Engineer: The site on FluC, a bacterial fluoride channel, mixes aromatic rings, acidic side chains and polar backbone across helices and loops. How does a nanobody satisfy both the oily and the charged parts?

The target sequence is MWQKLAWIALAGAGGTLSRYALSGLVQNLCGASFPWGTWVVNGLGCFLFGMIWALAEERLLITGEIRFIVLTGFMGAFTTFSTFAFEASQFLRDSEWLLAAIHLIGQNSLGLVCVFLGFTISQII

The starting nanobody is QLQLVESGGGLVQAGGSMRLSCAASGFIDKYTMGWHRQAPGKQRELVAKIYKDITDYDDSVKGRFTISRDNTKNTVYLQMNSLKVEDTAVYYCAARLFTGYYLYSYWGQGTQVTVSS

Backbone model:
Amino acid sequence: MWQKLAWIALAGAGGTLSRYALSGLVQNLCGASFPWGTWVVNGLGCFLFGMIWALAEERLLITGEIRFIVLTGFMGAFTTFSTFAFEASQFLRDSEWLLAAIHLIGQNSLGLVCVFLGFTISQII
Amino acid sequence: QLQLVESGGGLVQAGGSMRLSCAASGFIDKYTMGWHRQAPGKQRELVAKIYKDITDYDDSVKGRFTISRDNTKNTVYLQMNSLKVEDTAVYYCAARLFTGYYLYSYWGQGTQVTVSS
């Protein structure tokens, strides 16, 4: 019990720090006028989630314990819905309707595509 | 915290010009700076924004209003020409910054612009 909880907590901390670092790097490289960081961490997270899930459940190459720690722990903290939703809310509050639509539709579409790419890649590695 | 203070508002006749200023308490060079306005009984709407040298305007003010910034003075300007009665509103200065892990959003207290016919 406590050992499993300790591993998920460490994985969650790693996921949070990785999101912070990657999203910050992306924003620094791409500029601060659009939330590119959130798009990258969520897209990459969805890809890795799909890949790890399929490796564990379809290819049986990853144990259930490792899958749980990685997908629930790390990936749970690596992606973010609250930041995504808050960013969309600011576009809406600022009456930037096109940017809000691009953010909502584009990021959800990217996430879904990345999950399926993750499934596909898991079959060839 | 970034504090924003608007100035330059007042009464002007239709067809006239006015320049609003927004003084910031810190560096604004990384922010998207903008002007919003709220007419009585209406929702607040974006008028103009500027990020670095890239500007964007609401269709109702294109060709009449010009947003500019002076990063050395940490000040943003809105030059309003050919003013109409419909431009009467409280004008707010805003600053927005996406850092990747947080969105910073700051607003001024507003300055009244009244356009008389």
């Amino acid at each position: 019990m406590w050992q499993k909880l300790a591993w998920i907590a460490l994985a969650g901390a790693g996921g949070t720090l990785s999101r912070y670092a990657l999203s910050g790097l992306v924003q620094n490289l791409c500029g601060a006028s659009f939330p590119w960081g959130t798009w990258v961490v969520n897209g990459l997270g969805c890809f890795l989630f799909g890949m790890i899930w399929a490796l564990a459940e379809e290819r049986l190459l990853i144990t259930g314990e490792i899958r749980f720690i990685v997908l629930t722990g790390f990936m749970g903290a690596f992606t973010t819905f609250s930041t995504f939703a808050f960013e969309a809310s600011q576009f809406l509050r600022d009456s930037e309707w096109l940017l809000a639509a691009i953010h909502l539709i584009g990021q959800n579409s990217l996430g879904l595509v990345c999950v399926f790419l993750g499934f596909t890649i898991s079959q060839i590695i | 915290q970034l504090q924003l203070v608007e100035s330059g508002g007042g009464l002007v006749q239709a067809g006239g010009s006015m320049r609003l200023s927004c003084a910031a308490s810190g560096f604004i060079d990384k922010y998207t700076m903008g002007w919003h306005r709220q007419a009585p009984g209406k929702q607040r709407e974006l008028v103009a924004k500027i990020y670095k040298d890239i500007t964007d305007y609401d269709d109702s003010v294109k060709g009449r209003f010009t947003i500019s910034r002076d990063n050395t003075k940490n000040t943003v300007y809105l030059q309003m020409n050919s003013l109409k009665v419909e431009d009467t509103a409280v004008y707010y200065c805003a600053a927005r910054l996406f850092t990747g892990y947080y969105l910073y959003s700051y607003w001024g207290q507003g300055t009244q612009v009244t356009v008389s016919s």

Analyst: Variants offer clues, though every structure and outcome here is predicted and untested by experiment. Numbering is sequential along each chain, with no antibody scheme. Each design is compared with the parent sequence, the best so far.

Engineer: In the binder, CDR2 Tyr51 hydrogen-bonds to the backbone of FluC Ala32 and rests against Ser33. CDR3 Phe98 contacts FluC Ala32, Ser33, Phe34, Pro35, Glu87 and Phe91, while its backbone bonds to Gln27 and Ala32. Does Y51R/F98Y improve or worsen predicted binding?

Analyst: It worsens it greatly, leaving no reliable pose. Either substitution could be responsible.

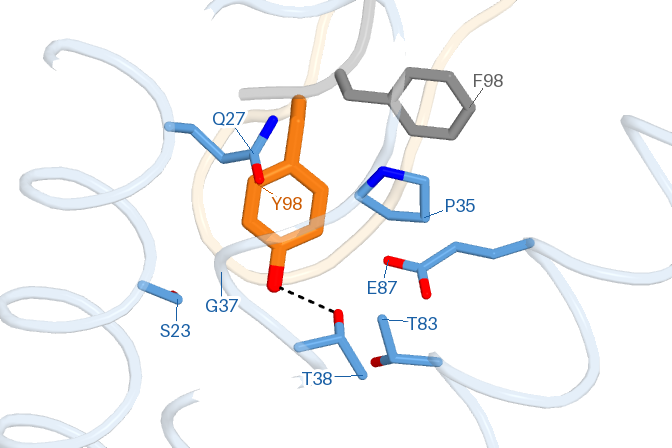
F98Y near FluC Gln27, Pro35 and Glu87, with the old side chain gray, the new one orange and target residues blue. In every panel, a dashed line is a polar contact in that particular model; the description keeps to bonds found in a majority of the models.

Engineer: CDR3 Arg96 lies against FluC Phe91 and forms salt bridges with Asp94 and Glu96. Is R96H predicted to be favourable or unfavourable?

Analyst: Strongly unfavourable, with no dependable placement. Histidine, shorter and mostly neutral, probably cannot bridge both acids.

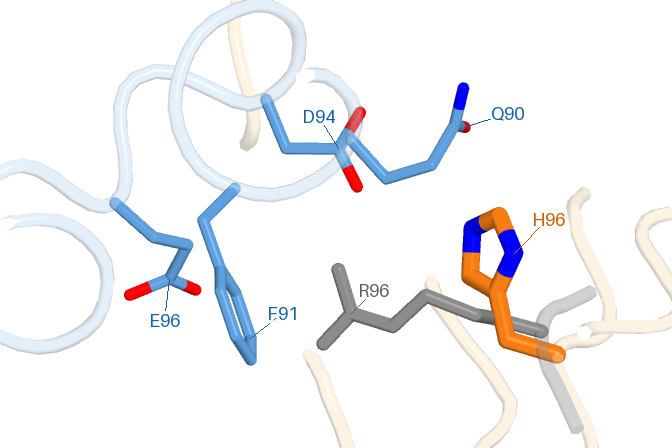
R96H beside FluC Phe91, Asp94 and Glu96.

Engineer: The backbone of CDR3 Gly100 hydrogen-bonds to FluC Ser23. What is the expected outcome of G100D?

Analyst: Likely much impaired relative to the parent sequence. The pose is uncertain, but the loop may need glycine's small size or backbone freedom.

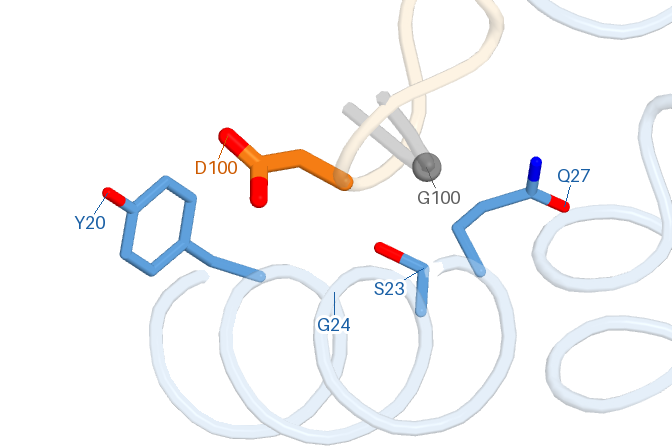
G100D near FluC Tyr20, Ser23 and Gln27.

Engineer: CDR3 Thr99 grazes FluC Ser23, Gly24 and Gln27, next to the binder's extensively packed Phe98. What's the likely effect of F98Y/T99I?

Analyst: A large predicted loss in binding, without a settled pose. Tyrosine's hydroxyl and isoleucine's bulk are both suspects.

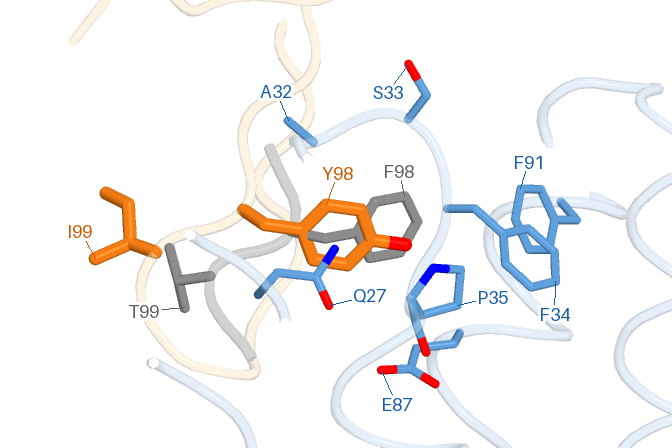
F98Y/T99I with FluC Gln27, Phe34 and Glu87.

Engineer: Does T99H alone, at that lightly touching threonine, compromise modelled binding?

Analyst: Yes, it does. No clear pose emerges, so crowding by the larger ring is only a guess.

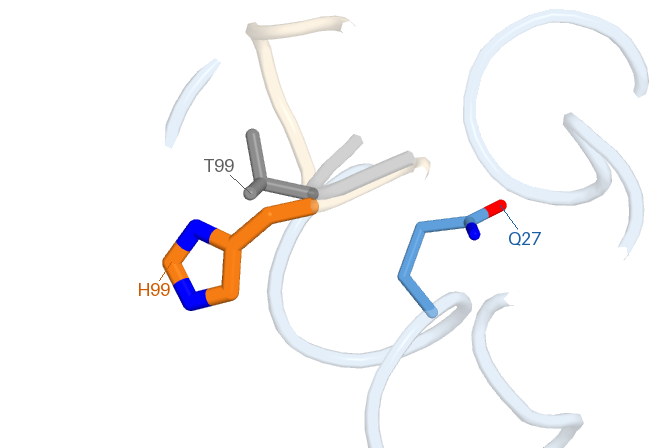
T99H beside FluC Gln27.

Engineer: Would Y51H, replacing the tyrosine that meets FluC Ala32 and Ser33, tighten or loosen the predicted grip?

Analyst: Loosen it, and the placement becomes doubtful. Histidine may be too short to preserve the hydrogen bond. The starting nanobody remains the parent sequence.

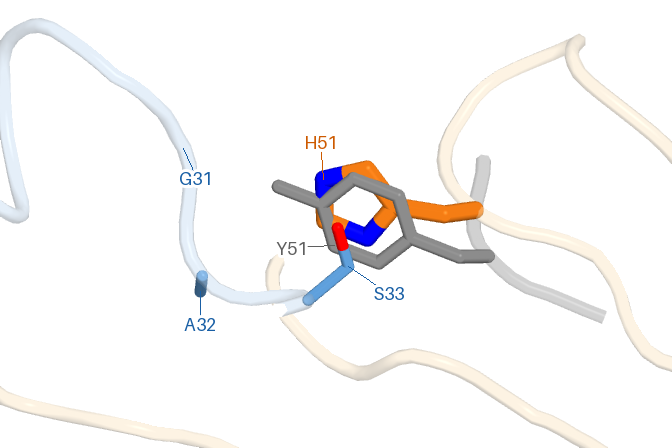
Y51H with FluC Gly31, Ala32 and Ser33.

Engineer: CDR1 Lys30 only brushes FluC Ala32. Does K30D improve or worsen computed binding?

Analyst: It improves it, so K30D enters the parent sequence. Aspartate makes the same marginal contact, which leaves the gain unexplained. Longer-range electrostatics might contribute.

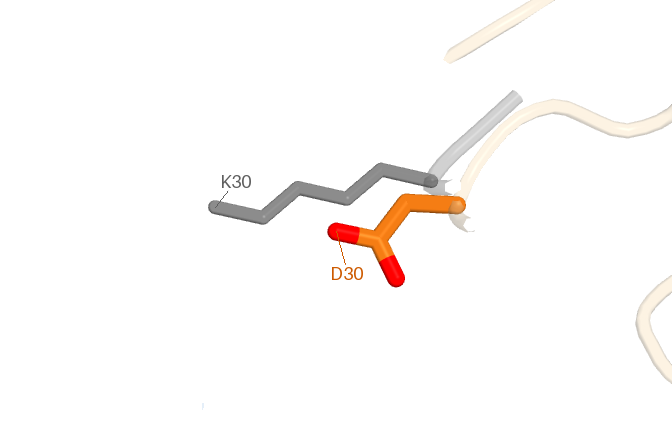
K30D, with no target residue near enough to draw.

Engineer: R96N/F98M replaces the arginine bridging FluC Asp94 and Glu96, and the ring contacting FluC Phe34 and Pro35. Favourable or unfavourable?

Analyst: Very unfavourable in the prediction, with no trustworthy pose. Losing the charge, the flat aromatic surface or both could account for it.

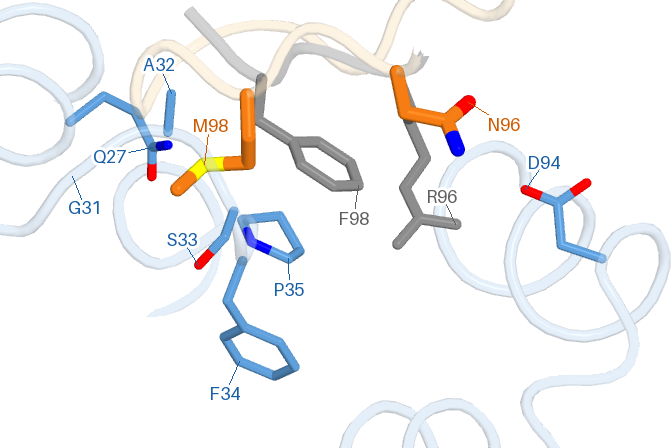
R96N/F98M laid onto the earlier design's pose, near FluC Phe34, Pro35 and Asp94.

Engineer: In CDR3, Tyr101 leans on FluC Tyr20, and Leu103 on FluC Phe86, Glu87 and Gln90. What is expected of Y101I/L103V?

Analyst: Likely much improved, and both are carried forward. The smaller side chains keep the same partners, although binder Gly100 loses its hydrogen bond to FluC Ser23. Compact, beta-branched residues may fit these helices better, but neither substitution can be credited alone.

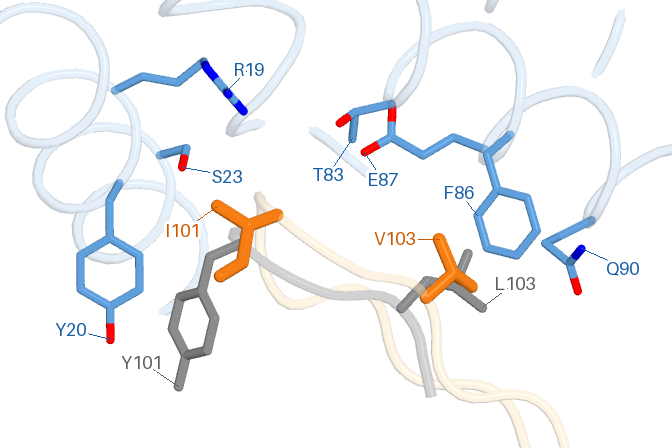
Y101I/L103V with FluC Tyr20, Phe86, Glu87 and Gln90.

Engineer: CDR3 Ser105 scarcely reaches FluC Gln90, while binder Arg96 holds its two salt bridges. What's the likely effect of R96Q/S105F?

Analyst: A large loss in predicted binding, with the pose unresolved. Neutral glutamine cannot form salt bridges, and the added ring may also interfere.

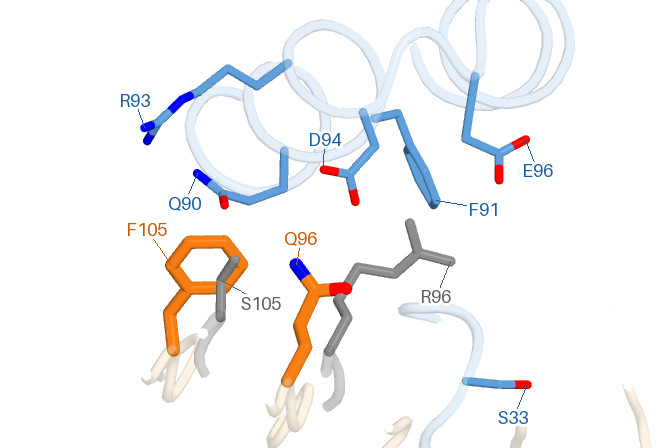
R96Q/S105F near FluC Gln90, Asp94 and Glu96.

Engineer: Binder Ile101 now touches FluC Tyr20, and binder Phe98 still meets FluC Phe34 and Phe91. Does F98R/I101L compromise expected binding?

Analyst: Yes, severely, and no convincing pose remains. Putting a charge among those rings seems costly, though leucine's different branching may matter too.

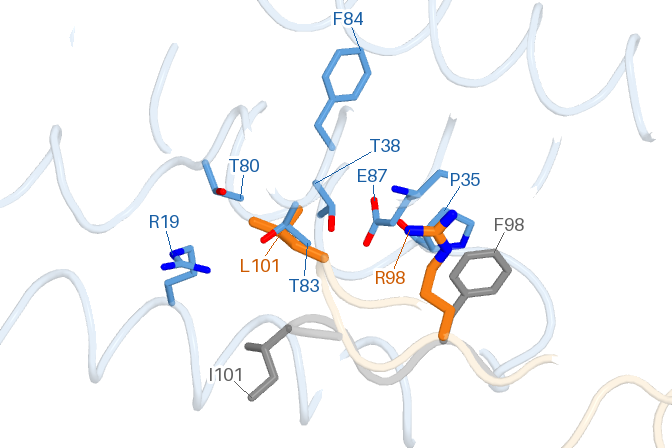
F98R/I101L laid onto the earlier design's pose, near FluC Arg19, Pro35 and Glu87.

Engineer: R96S/F98I changes both binder residues that rest on FluC Phe91. Would the modelled grip tighten or loosen?

Analyst: Loosen sharply, with no firm placement. Serine gives up the salt bridges, and isoleucine probably covers less surface than the ring.

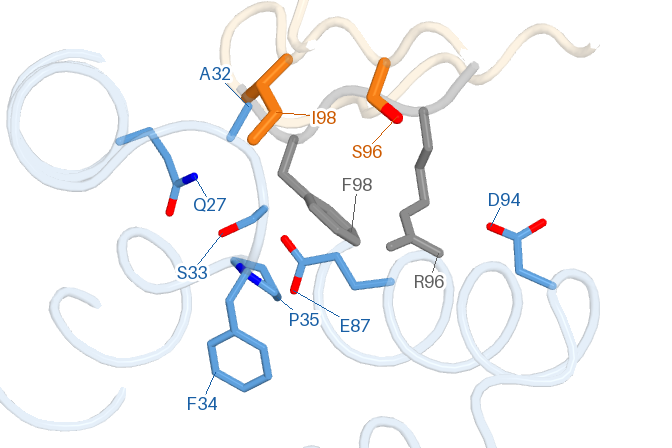
R96S/F98I with FluC Phe34, Glu87 and Asp94.

Engineer: CDR3 Leu97 now just skims FluC Ala32, while binder Ile101 sits against FluC Tyr20. Does L97K/I101D improve or worsen predicted binding?

Analyst: It improves it, and both join the parent sequence. Lysine packs against FluC Ala32, and aspartate keeps the Tyr20 contact. Polar side chains may suit partly exposed positions, and nearby FluC Arg19 might favour an acid, but the two contributions cannot be separated.

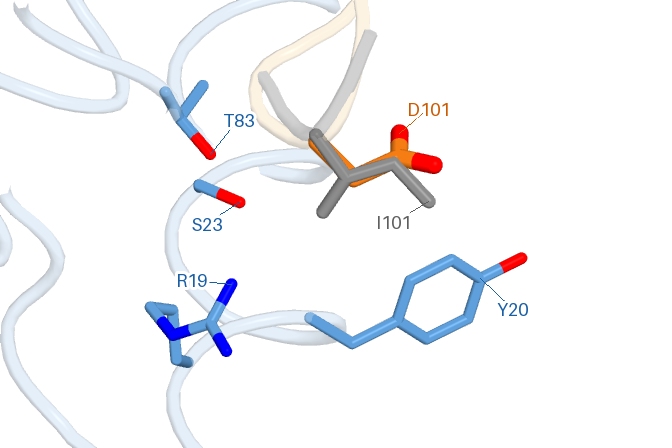
I101D near FluC Arg19, Tyr20 and Ser23.

Engineer: CDR1 Thr32 lightly touches FluC Ser33, and binder Phe98 spans from that loop to FluC Glu87 and Phe91. Is T32N/F98I favourable or unfavourable?

Analyst: Predicted to be strongly unfavourable. Asparagine stays peripheral. Isoleucine contacts FluC Gln27, Ala32, Phe34 and Pro35 and keeps the Ala32 backbone bond, but loses the Gln27 hydrogen bond and the packing with Ser33, Glu87 and Phe91. Binder Lys49 also stops packing against FluC Glu96. The missing ring is the likelier cause, though it is not isolated.

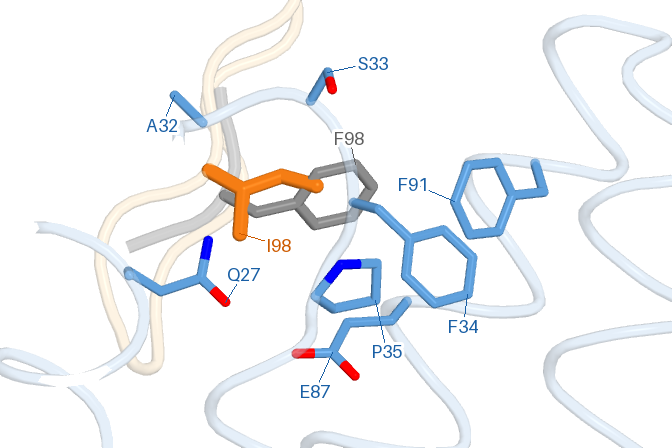
F98I among FluC Gln27, Phe34, Pro35 and Phe91.

Engineer: CDR2 Lys49 lies against FluC Glu96 and forms a salt bridge with it. What's the likely effect of K49N/F98Y, which also alters the ring beside FluC Phe34?

Analyst: A large computed loss in binding. Tyrosine retains phenylalanine's contacts, but asparagine offers FluC Glu96 only a hydrogen bond, and binder framework Leu46 no longer packs against that glutamate. This suggests the salt bridge matters, without clearing tyrosine's hydroxyl.

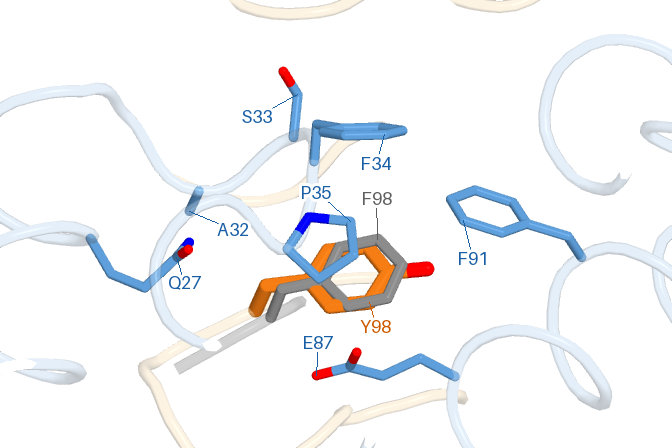
F98Y among FluC Phe34, Pro35, Glu87 and Phe91.

Engineer: Binder Tyr51 now covers FluC Gly31 through Ser33, still bonding to Ala32, and binder Arg96 pairs with the two acids. Does Y51K/R96T compromise predicted binding?

Analyst: Yes, heavily, leaving no credible pose. Lysine lacks the ring and threonine the charge, so two attachment points may be weakened together.

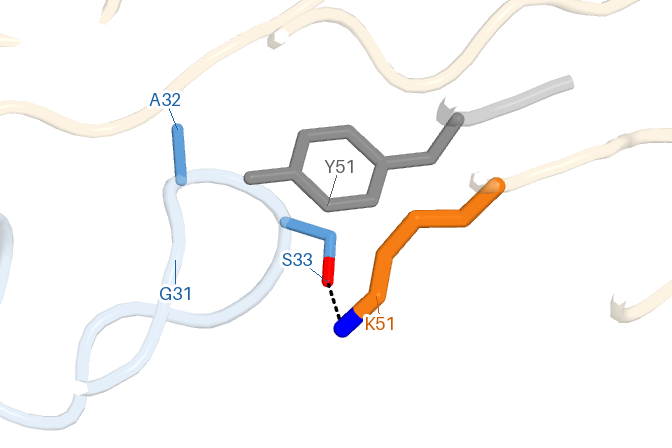
Y51K beside FluC Gly31, Ala32 and Ser33.

Engineer: Binder Gly100 now has only glancing contact with FluC Ser23, Gln27, Thr38, Thr83 and Glu87. Would F98S/G100K, also replacing the ring against FluC Pro35, tighten or loosen the expected grip?

Analyst: Loosen it greatly, with the placement uncertain. Serine may leave a hollow, while lysine may crowd a narrow space.

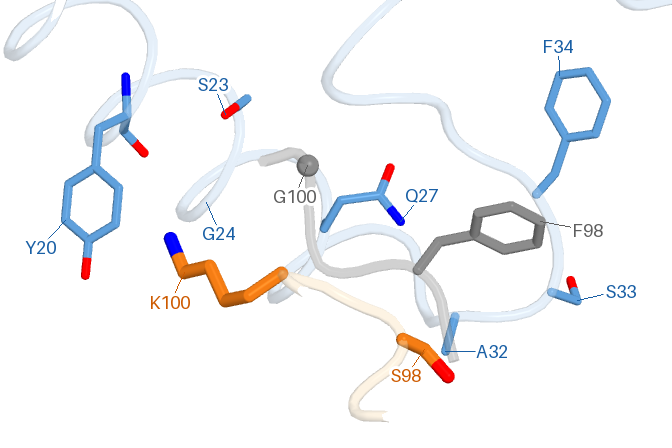
F98S/G100K near FluC Ser23, Gln27 and Phe34.

Engineer: In the present parent sequence, with binder Tyr51 along FluC Gly31 through Ser33, does Y51H improve or worsen modelled binding?

Analyst: It worsens it again. Histidine keeps only the FluC Ser33 contact, without the hydrogen bond, and binder Lys97 loses its packing against FluC Ala32. Tyrosine's reach and hydroxyl probably help seat this target loop.

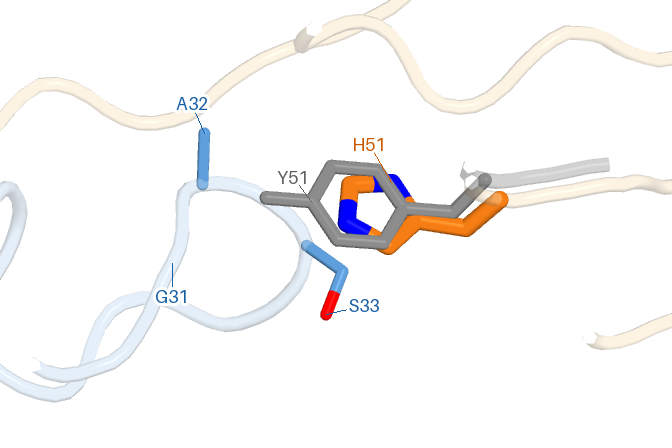
Y51H alongside FluC Gly31, Ala32 and Ser33.

Engineer: Which design ranks highest overall?

Analyst: The one carrying K30D/L97K/Y101D/L103V, predicted to bind far better than the start. Its confidently modelled interface also includes framework hydrogen bonds, from binder His36 to the backbone of FluC Asp94 and from the backbone of binder Arg44 to FluC Ser95.

Its sequence is QLQLVESGGGLVQAGGSMRLSCAASGFIDDYTMGWHRQAPGKQRELVAKIYKDITDYDDSVKGRFTISRDNTKNTVYLQMNSLKVEDTAVYYCAARKFTGDYVYSYWGQGTQVTVSS

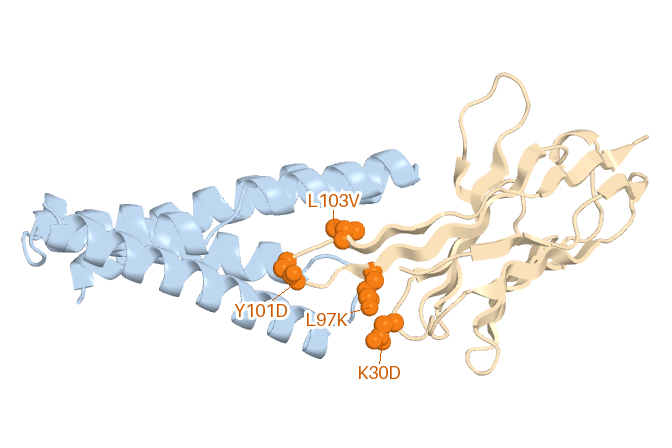
The final complex, with FluC pale blue, the binder pale orange and side chains that differ from the start as orange spheres.

Engineer: What does this target want from a binder?

Analyst: The predictions favour binder Phe98 between FluC's Ala32 to Pro35 loop and the helix bearing Phe91, with binder Tyr51 bonding to that loop's backbone. They also favour long, positive side chains, binder Arg96 and Lys49, at FluC's Asp94 and Glu96 patch. Single substitutions support keeping Arg96 and Tyr51; the case for Phe98 and Lys49 rests on contacts and paired changes.

Around that core, the preferred binder has aspartate at 30, lysine at 97, and compact residues at 101 and 103, here aspartate and valine. The predictions argue against removing the salt bridges, replacing either core aromatic, enlarging binder Thr99 or putting a charged side chain in place of Gly100.